Client: The target is a carrier domain-containing protein from unclassified Lachnospiraceae, possibly just one domain of it: MSEGYAMESIIEEICQMLGKDFNVKDEITEDKQKLPLTSFFFGLNAAQLYQLLMAVEEKYNIYFAVSEIEKNGFGTVEEIARLVHLNL

The starting binder is a nanobody: DVQLVESGGGSVQAGGSLRLSCAASGRISNLLMVAWFRQAPGKEREFVVAIIVVLRVTSYADSVKGRFTISVDNAKDTVYLQMNSLKPEDTAVYYCAALQRDVVLRKNIDYWGLGTQVTVSS

Predicted starting complex, target first:
């Protein structure tokens, strides 16, 4: 088990990325971390989700297979954090 | 290698509809993204729509929003583009493109079809 990154730390970093690079202005509370990134609160489209995928991969030096994305999801902050955590 | 074959192009009057198909030679669920681009004579290739296949999340160019719809049939390994309310400005060769992830090389590989002609008469 990787001890280097707690889920809470990864979640915080993803939320910072969303605020800084994806124009999410409102606070991302715990209930928002479970919302689809395509929902009204976040408003991301496919191009922005692809950009987010690339940014996450660059930040953590990971490269996700499509099967990993399918299995674990990439549609919410919580899902992305879990996917990153499983690959550290 | 993935091969992409477009079909469904043709001629239609303004206001009409066409449905384009993009059949993939492999499992479409193994592709990260499928997109449609178009190129009118004398113009640069232009983005139309993309879908992240496994997530079914889409992005449309502003010029086609509300008129075009992308969809995926995993059983047939085919992506469709439903084009409604067609305008003469939509006249172009339409290309299907796909991104495959190469986890060994840690890069995306793109594939392109040969295109299908869409002609919209005023």
């Amino acid at each position: 088990m990787s001890e280097g990154y707690a889920m809470e730390s990864i979640i915080e970093e993803i939320c910072q990325m969303l605020g800084k690079d994806f124009n999410v202005k409102d606070e991302i509370t715990e209930d928002k971390q479970k919302l689809p990134l395509t929902s009204f609160f976040f408003g991301l489209n496919a191009a922005q989700l692809y950009q987010l995928l690339m940014a996450v991969e660059e930040k953590y030096n990971i490269y996700f297979a499509v099967s990993e994305i399918e299995k674990n999801g990439f549609g919410t902050v919580e899902e992305i954090a879990r996917l990153v955590h499983l690959n550290l | 290698d993935v091969q992409l074959v477009e079909s469904g192009g043709g001629s239609v009057q303004a206001g009409g509809s066409l449905r384009l198909s993009c059949a993939a030679s492999g499992r479409i669920s193994n592709l990260l993204m499928v997109a449609w681009f178009r190129q009118a004579p004398g113009k640069e290739r232009e983005f139309v729509v993309a879908i992240i296949v496994v997530l079914r999340v889409t992005s449309y160019a502003d010029s086609v929003k509300g008129r075009f719809t992308i969809s995926v049939d995993n059983a047939k390994d085919t992506v469709y583009l439903q084009m409604n309310s067609l305008k003469p400005e939509d006249t172009a060769v339409y290309y299907c493109a796909a991104l495959q992830r190469d986890v060994v090389l840690r890069k995306n590989i793109d594939y392109w079809g040969l295109g299908t002609q869409v002609t919209v008469s005023s």

Where do they meet?

Consultant: On a largely hydrophobic patch of the target, including helical Ala46, Leu49, Tyr50, Leu53 and Val66 and loop residues Tyr63 and Phe74. All three nanobody CDRs reach it, and numbering runs sequentially along each chain. Every structure and change in binding here is a prediction, not a measurement.

Client: What does the first round, L99V/R106F, do?

Consultant: The predicted effect is negative. Binder position 99 still touches target Tyr50, but Phe106, while keeping contact with target Tyr63, lacks arginine's hydrogen bond to Asn61. Either swap could be responsible. The starting design remains the reference, the best so far, on which each round builds.

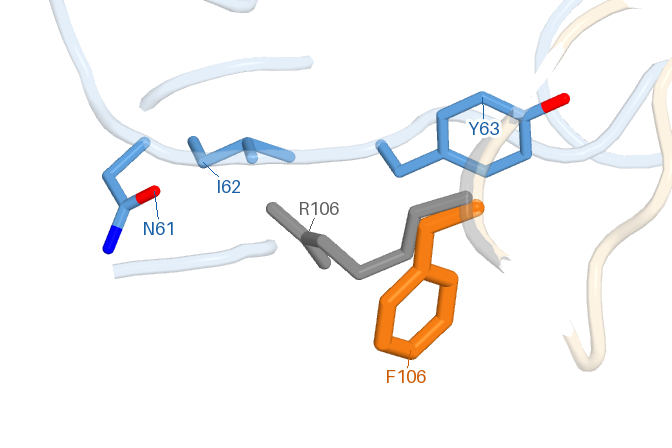
R106F near target Asn61 and Tyr63, with the old side chain gray, the new one orange and target residues blue. The close-ups each come from a single predicted structure, whose polar contacts are dashed; the text follows the consensus of the predictions, so the two can differ.

Client: And V103A/N108L?

Consultant: It is predicted to be strongly deleterious, with no reliable binding pose. In the reference's CDR3, Val103 rests on target Tyr63 and Ala65, and Asn108 hydrogen-bonds to both target tyrosines, Tyr50 and Tyr63. Alanine offers less surface and leucine's side chain cannot hydrogen-bond, so both may contribute.

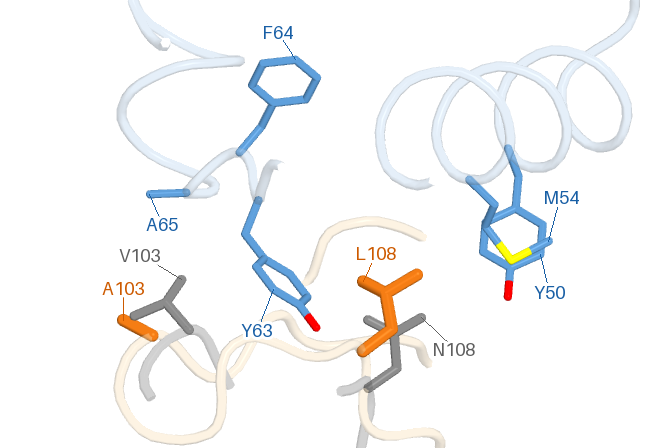
V103A/N108L beside target Tyr50, Tyr63 and Ala65.

Client: What about V54P, in CDR2?

Consultant: This swap is predicted to be beneficial and becomes the reference. Proline keeps valine's contacts with target Val66 and Glu70 and adds Ile69. Binder Asn30 and Leu32 also reach Val66, though binder Thr58 loses a backbone hydrogen bond to Ala46. Proline's rigid ring may hold the loop in a better-fitting shape.

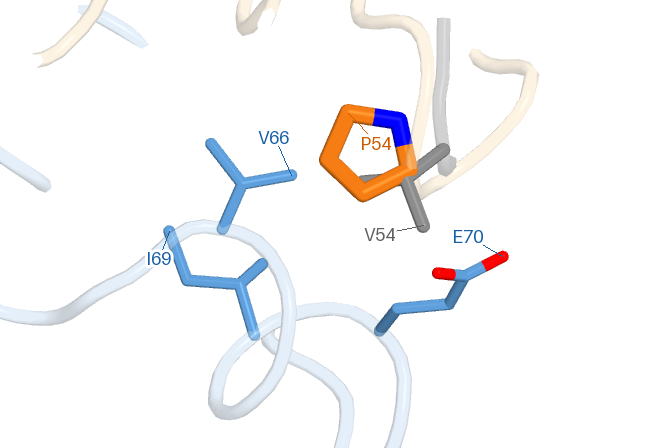
V54P with target Val66, Ile69 and Glu70.

Client: How does L55F/D102E fare?

Consultant: The predicted effect is strongly negative. Phe55 keeps leucine's contacts with target Ile69 and Phe74 and trades Gly73 for Leu49, while binder position 102 only grazes target Tyr63 either way. The ring may be too bulky, but the contacts don't explain so large a drop.

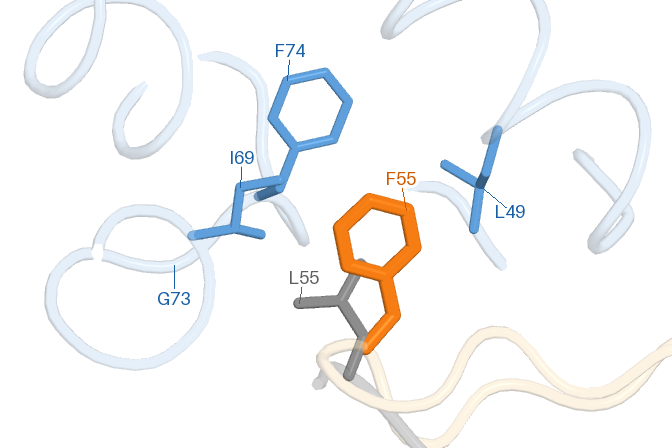
L55F among target Leu49, Ile69, Gly73 and Phe74.

Client: And L32N/R106Y?

Consultant: That is predicted to be highly deleterious, and no dependable pose emerges. The reference's Leu32, in CDR1, lies against target Tyr50, Leu53 and Val66, a greasy setting that probably suits asparagine poorly. The swap at binder Arg106, which touches target Tyr63, could share the blame.

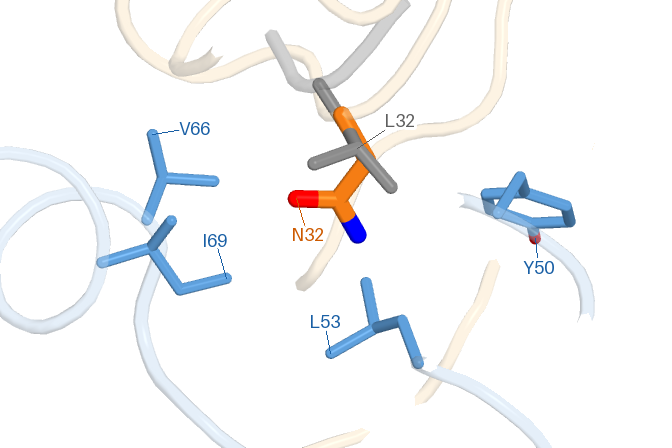
L32N near target Tyr50, Leu53 and Val66.

Client: What happens with V103P?

Consultant: It is predicted to be neutral, so the reference stays. Proline leaves target Ala65 and only brushes Tyr63. Binder Lys107 and Asn108 each lose a hydrogen bond to Tyr63, and Leu32 loses Val66. Why this costs so little is unclear.

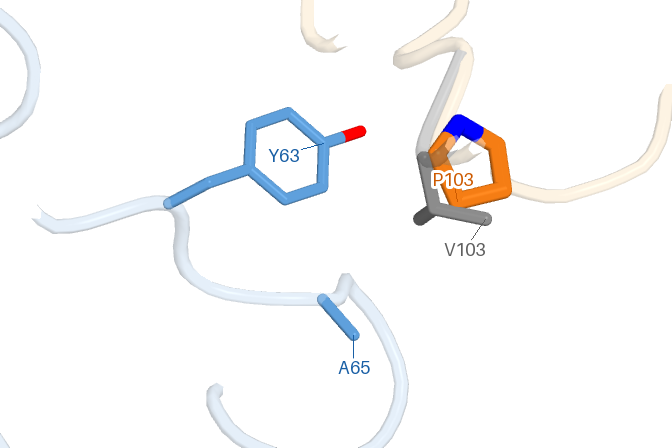
V103P beside target Tyr63 and Ala65.

Client: And V103R/R106K?

Consultant: The predicted effect is negligible. Both new side chains lie on target Tyr63, but the Ala65 contact goes, along with the same neighboring contacts as last round. Binder position 103 seems tolerant.

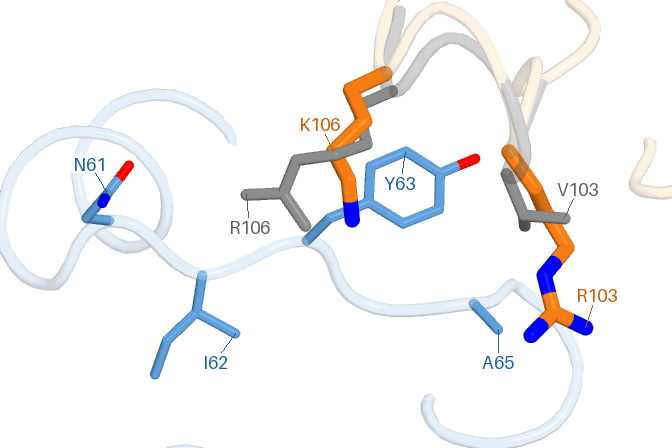
V103R/R106K around target Asn61, Tyr63 and Ala65.

Client: What about L31I/S59N?

Consultant: This pair is predicted to be neutral. Binder position 31 hardly reaches target Val66 in either form. Asn59 hydrogen-bonds to target Asn45 where serine bonded to Ala46's backbone, plausibly an even trade.

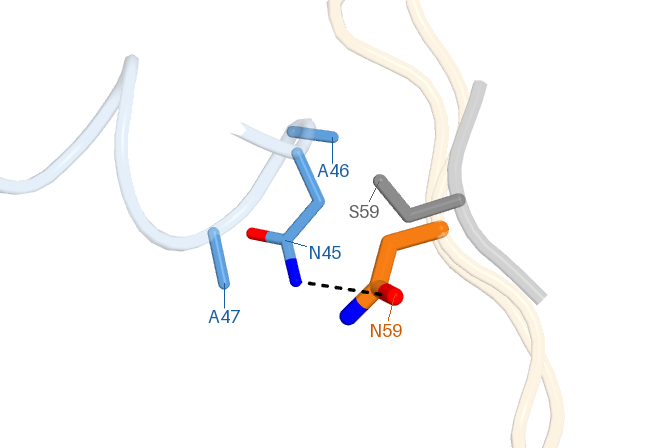
S59N with target Asn45, Ala46 and Ala47.

Client: And K107F?

Consultant: The predicted effect is essentially nil. Binder position 107 bonds to target Tyr63 through its backbone, which phenylalanine can do as well as lysine. Elsewhere, two hydrogen bonds to Tyr63 appear while CDR1 contacts with Val66 disappear.

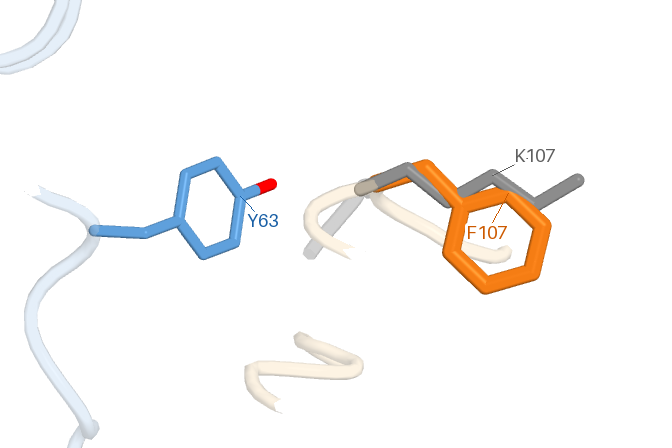
K107F next to target Tyr63.

Client: How about L55I/V103L?

Consultant: The predicted effect is positive, and both swaps enter the reference. Ile55 keeps target Gly73 and Phe74 but gives up Ile69, while Leu103 covers Tyr63 and Ala65 as valine did. A snugger hydrophobic fit is possible, but the contacts reveal no gain, and neither swap can take sole credit.

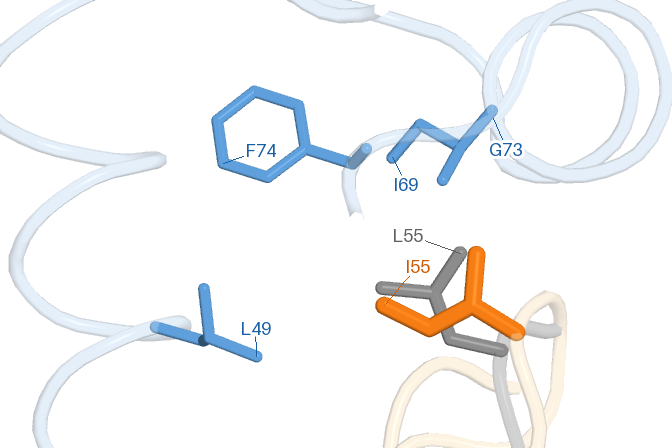
L55I among target Leu49, Ile69, Gly73 and Phe74.

Client: What does P54V do?

Consultant: Restoring valine is predicted to be strongly deleterious. Binder position 54 loses target Ile69, Ile55 leaves Gly73 and Phe74, and Asn30 leaves Val66. Hydrogen bonds to target Asn45, Ala46 and Asn61 return without compensating. This supports the idea that proline positions its neighbors for packing.

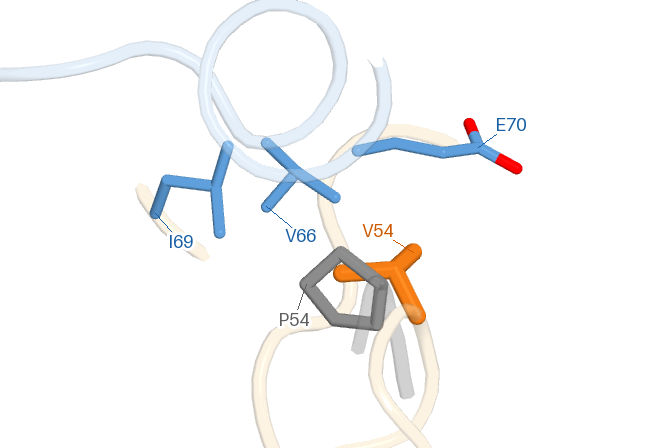
P54V with target Val66, Ile69 and Glu70.

Client: And L32R/I52V?

Consultant: The predicted effect is severely negative, leaving no trustworthy pose. Arginine puts a charge where binder Leu32 meets target Tyr50, Leu53 and Val66, and valine shortens the CDR2 side chain resting on Ala46 and Leu49. Either could undermine the hydrophobic contact.

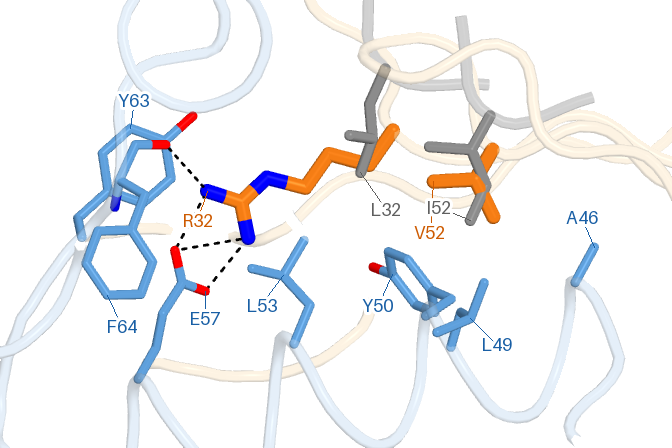
L32R/I52V near target Ala46, Leu49, Tyr50 and Leu53.

Client: What about I52F/N108D?

Consultant: It is predicted to be beneficial and gives a new reference. Phe52 keeps target Ala46 and Leu49 and extends to Tyr50, Leu53 and Phe74. Asp108 retains the hydrogen bonds to Tyr50 and Tyr63 and now also leans on Tyr50, while binder Arg101 gains a bond to Tyr63. Binder Leu32, Pro54 and Ile55 each shed a contact. The ring plausibly fills the hydrophobic patch better, though aspartate may help too.

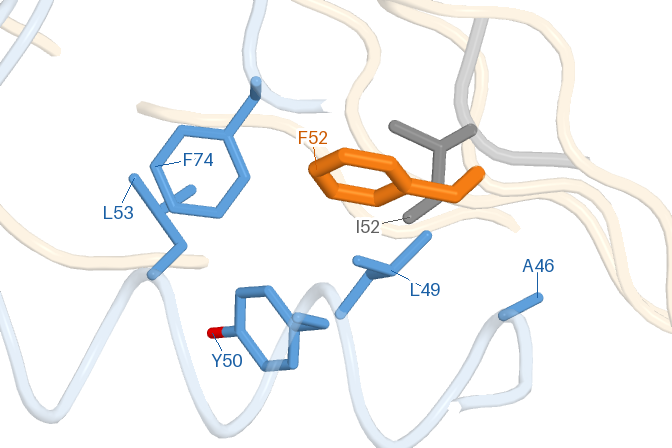
I52F among target Ala46, Leu49, Tyr50, Leu53 and Phe74.

Client: And L32P/L103I?

Consultant: That is predicted to be neutral, leaving the reference unchanged. Pro32 still meets target Tyr50 and Val66, and Ile103 still meets Tyr63 and Ala65, although binder Asn30 stops packing against Val66. These nonpolar replacements apparently do the same job.

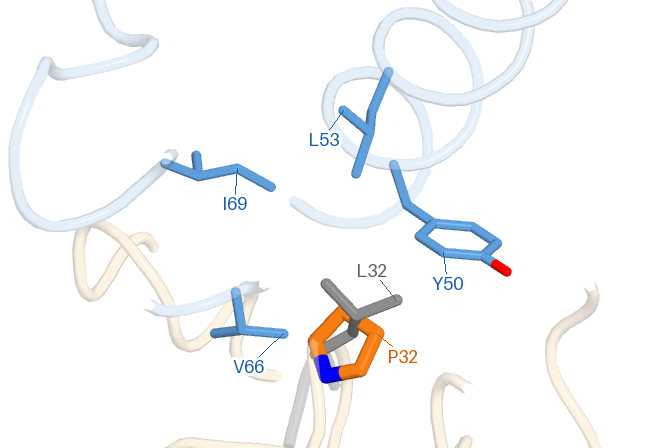
L32P near target Tyr50, Leu53 and Val66.

Client: How does M33I/I51M do?

Consultant: The predicted effect is about zero. Binder Ile33 keeps target Tyr50 but loses Ala46, which binder position 51 scarcely touches before or after. Binder Asn30's hydrogen bond to Val66's backbone also goes, at no evident cost.

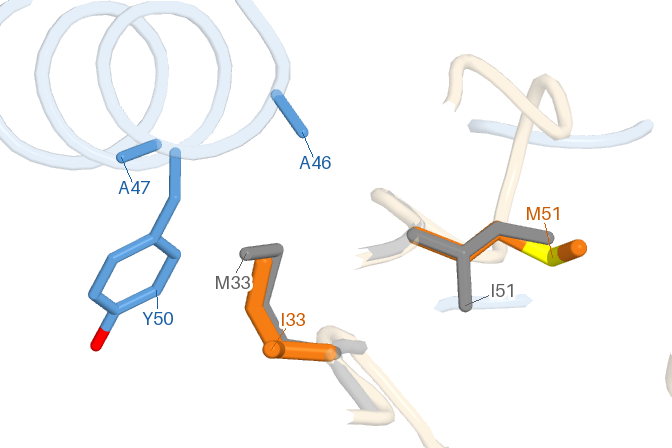
M33I/I51M beside target Ala46, Ala47 and Tyr50.

Client: And L32G/R101S?

Consultant: This is predicted to be very deleterious. Gly32 loses target Val66 and only skims Tyr50. Binder Arg101 forms a salt bridge with target Glu57, lies along Tyr63, and hydrogen-bonds to it and to Phe64's backbone; serine manages only a hydrogen bond to Glu57. Both losses probably matter, and new contacts elsewhere don't offset them.

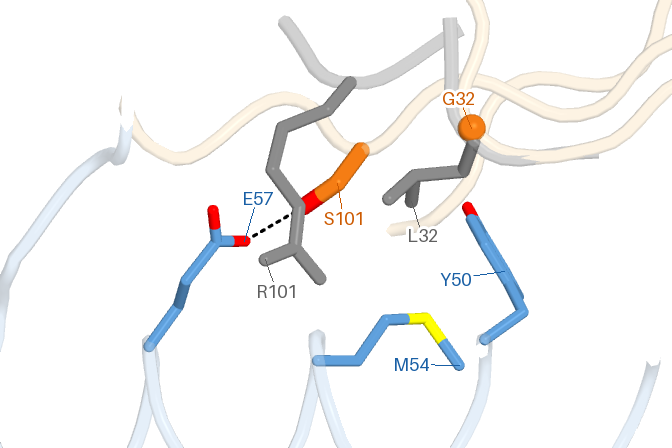
L32G/R101S near target Tyr50, Met54 and Glu57, with the old binder overlaid on the new pose.

Client: Which design comes out best overall?

Consultant: The one carrying I52F/V54P/L55I/V103L/N108D, predicted to bind far better than the start, with a confidently modelled interface: DVQLVESGGGSVQAGGSLRLSCAASGRISNLLMVAWFRQAPGKEREFVVAIFVPIRVTSYADSVKGRFTISVDNAKDTVYLQMNSLKPEDTAVYYCAALQRDLVLRKDIDYWGLGTQVTVSS

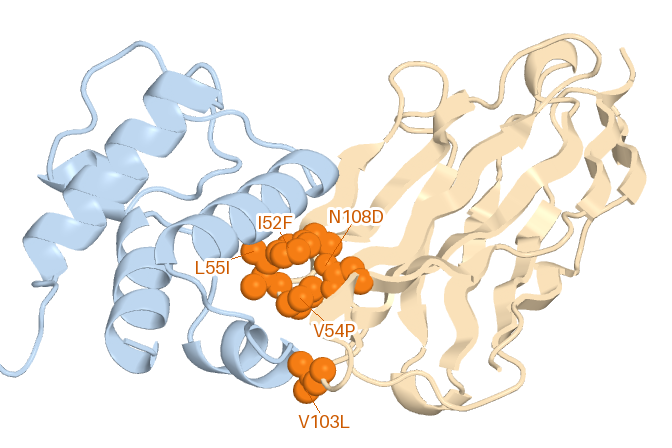
The final complex, with the target pale blue, the binder pale orange and side chains that differ from the start as orange spheres.

Client: So what does this target want from a binder?

Consultant: The predictions favor a hydrophobic center with polar anchors beside it. The clearest preference is binder Pro54, against target Val66 and Ile69. Around it they favor an aromatic ring at binder position 52, spanning target Leu49, Tyr50, Leu53 and Phe74, isoleucine at 55, and leucine or proline at 32. In CDR3, they favor Arg101 facing target Glu57, a hydrogen-bonding aspartate at 108 for the two target tyrosines, and leucine or isoleucine at 103, though that position is forgiving, as are 31, 59 and 107.

They argue against returning to valine at 54. With less certainty, because these swaps come in pairs, they also disfavor polar, charged or glycine residues at 32, smaller side chains at 52 or 101, phenylalanine at 55, aromatics at 106 and leucine at 108.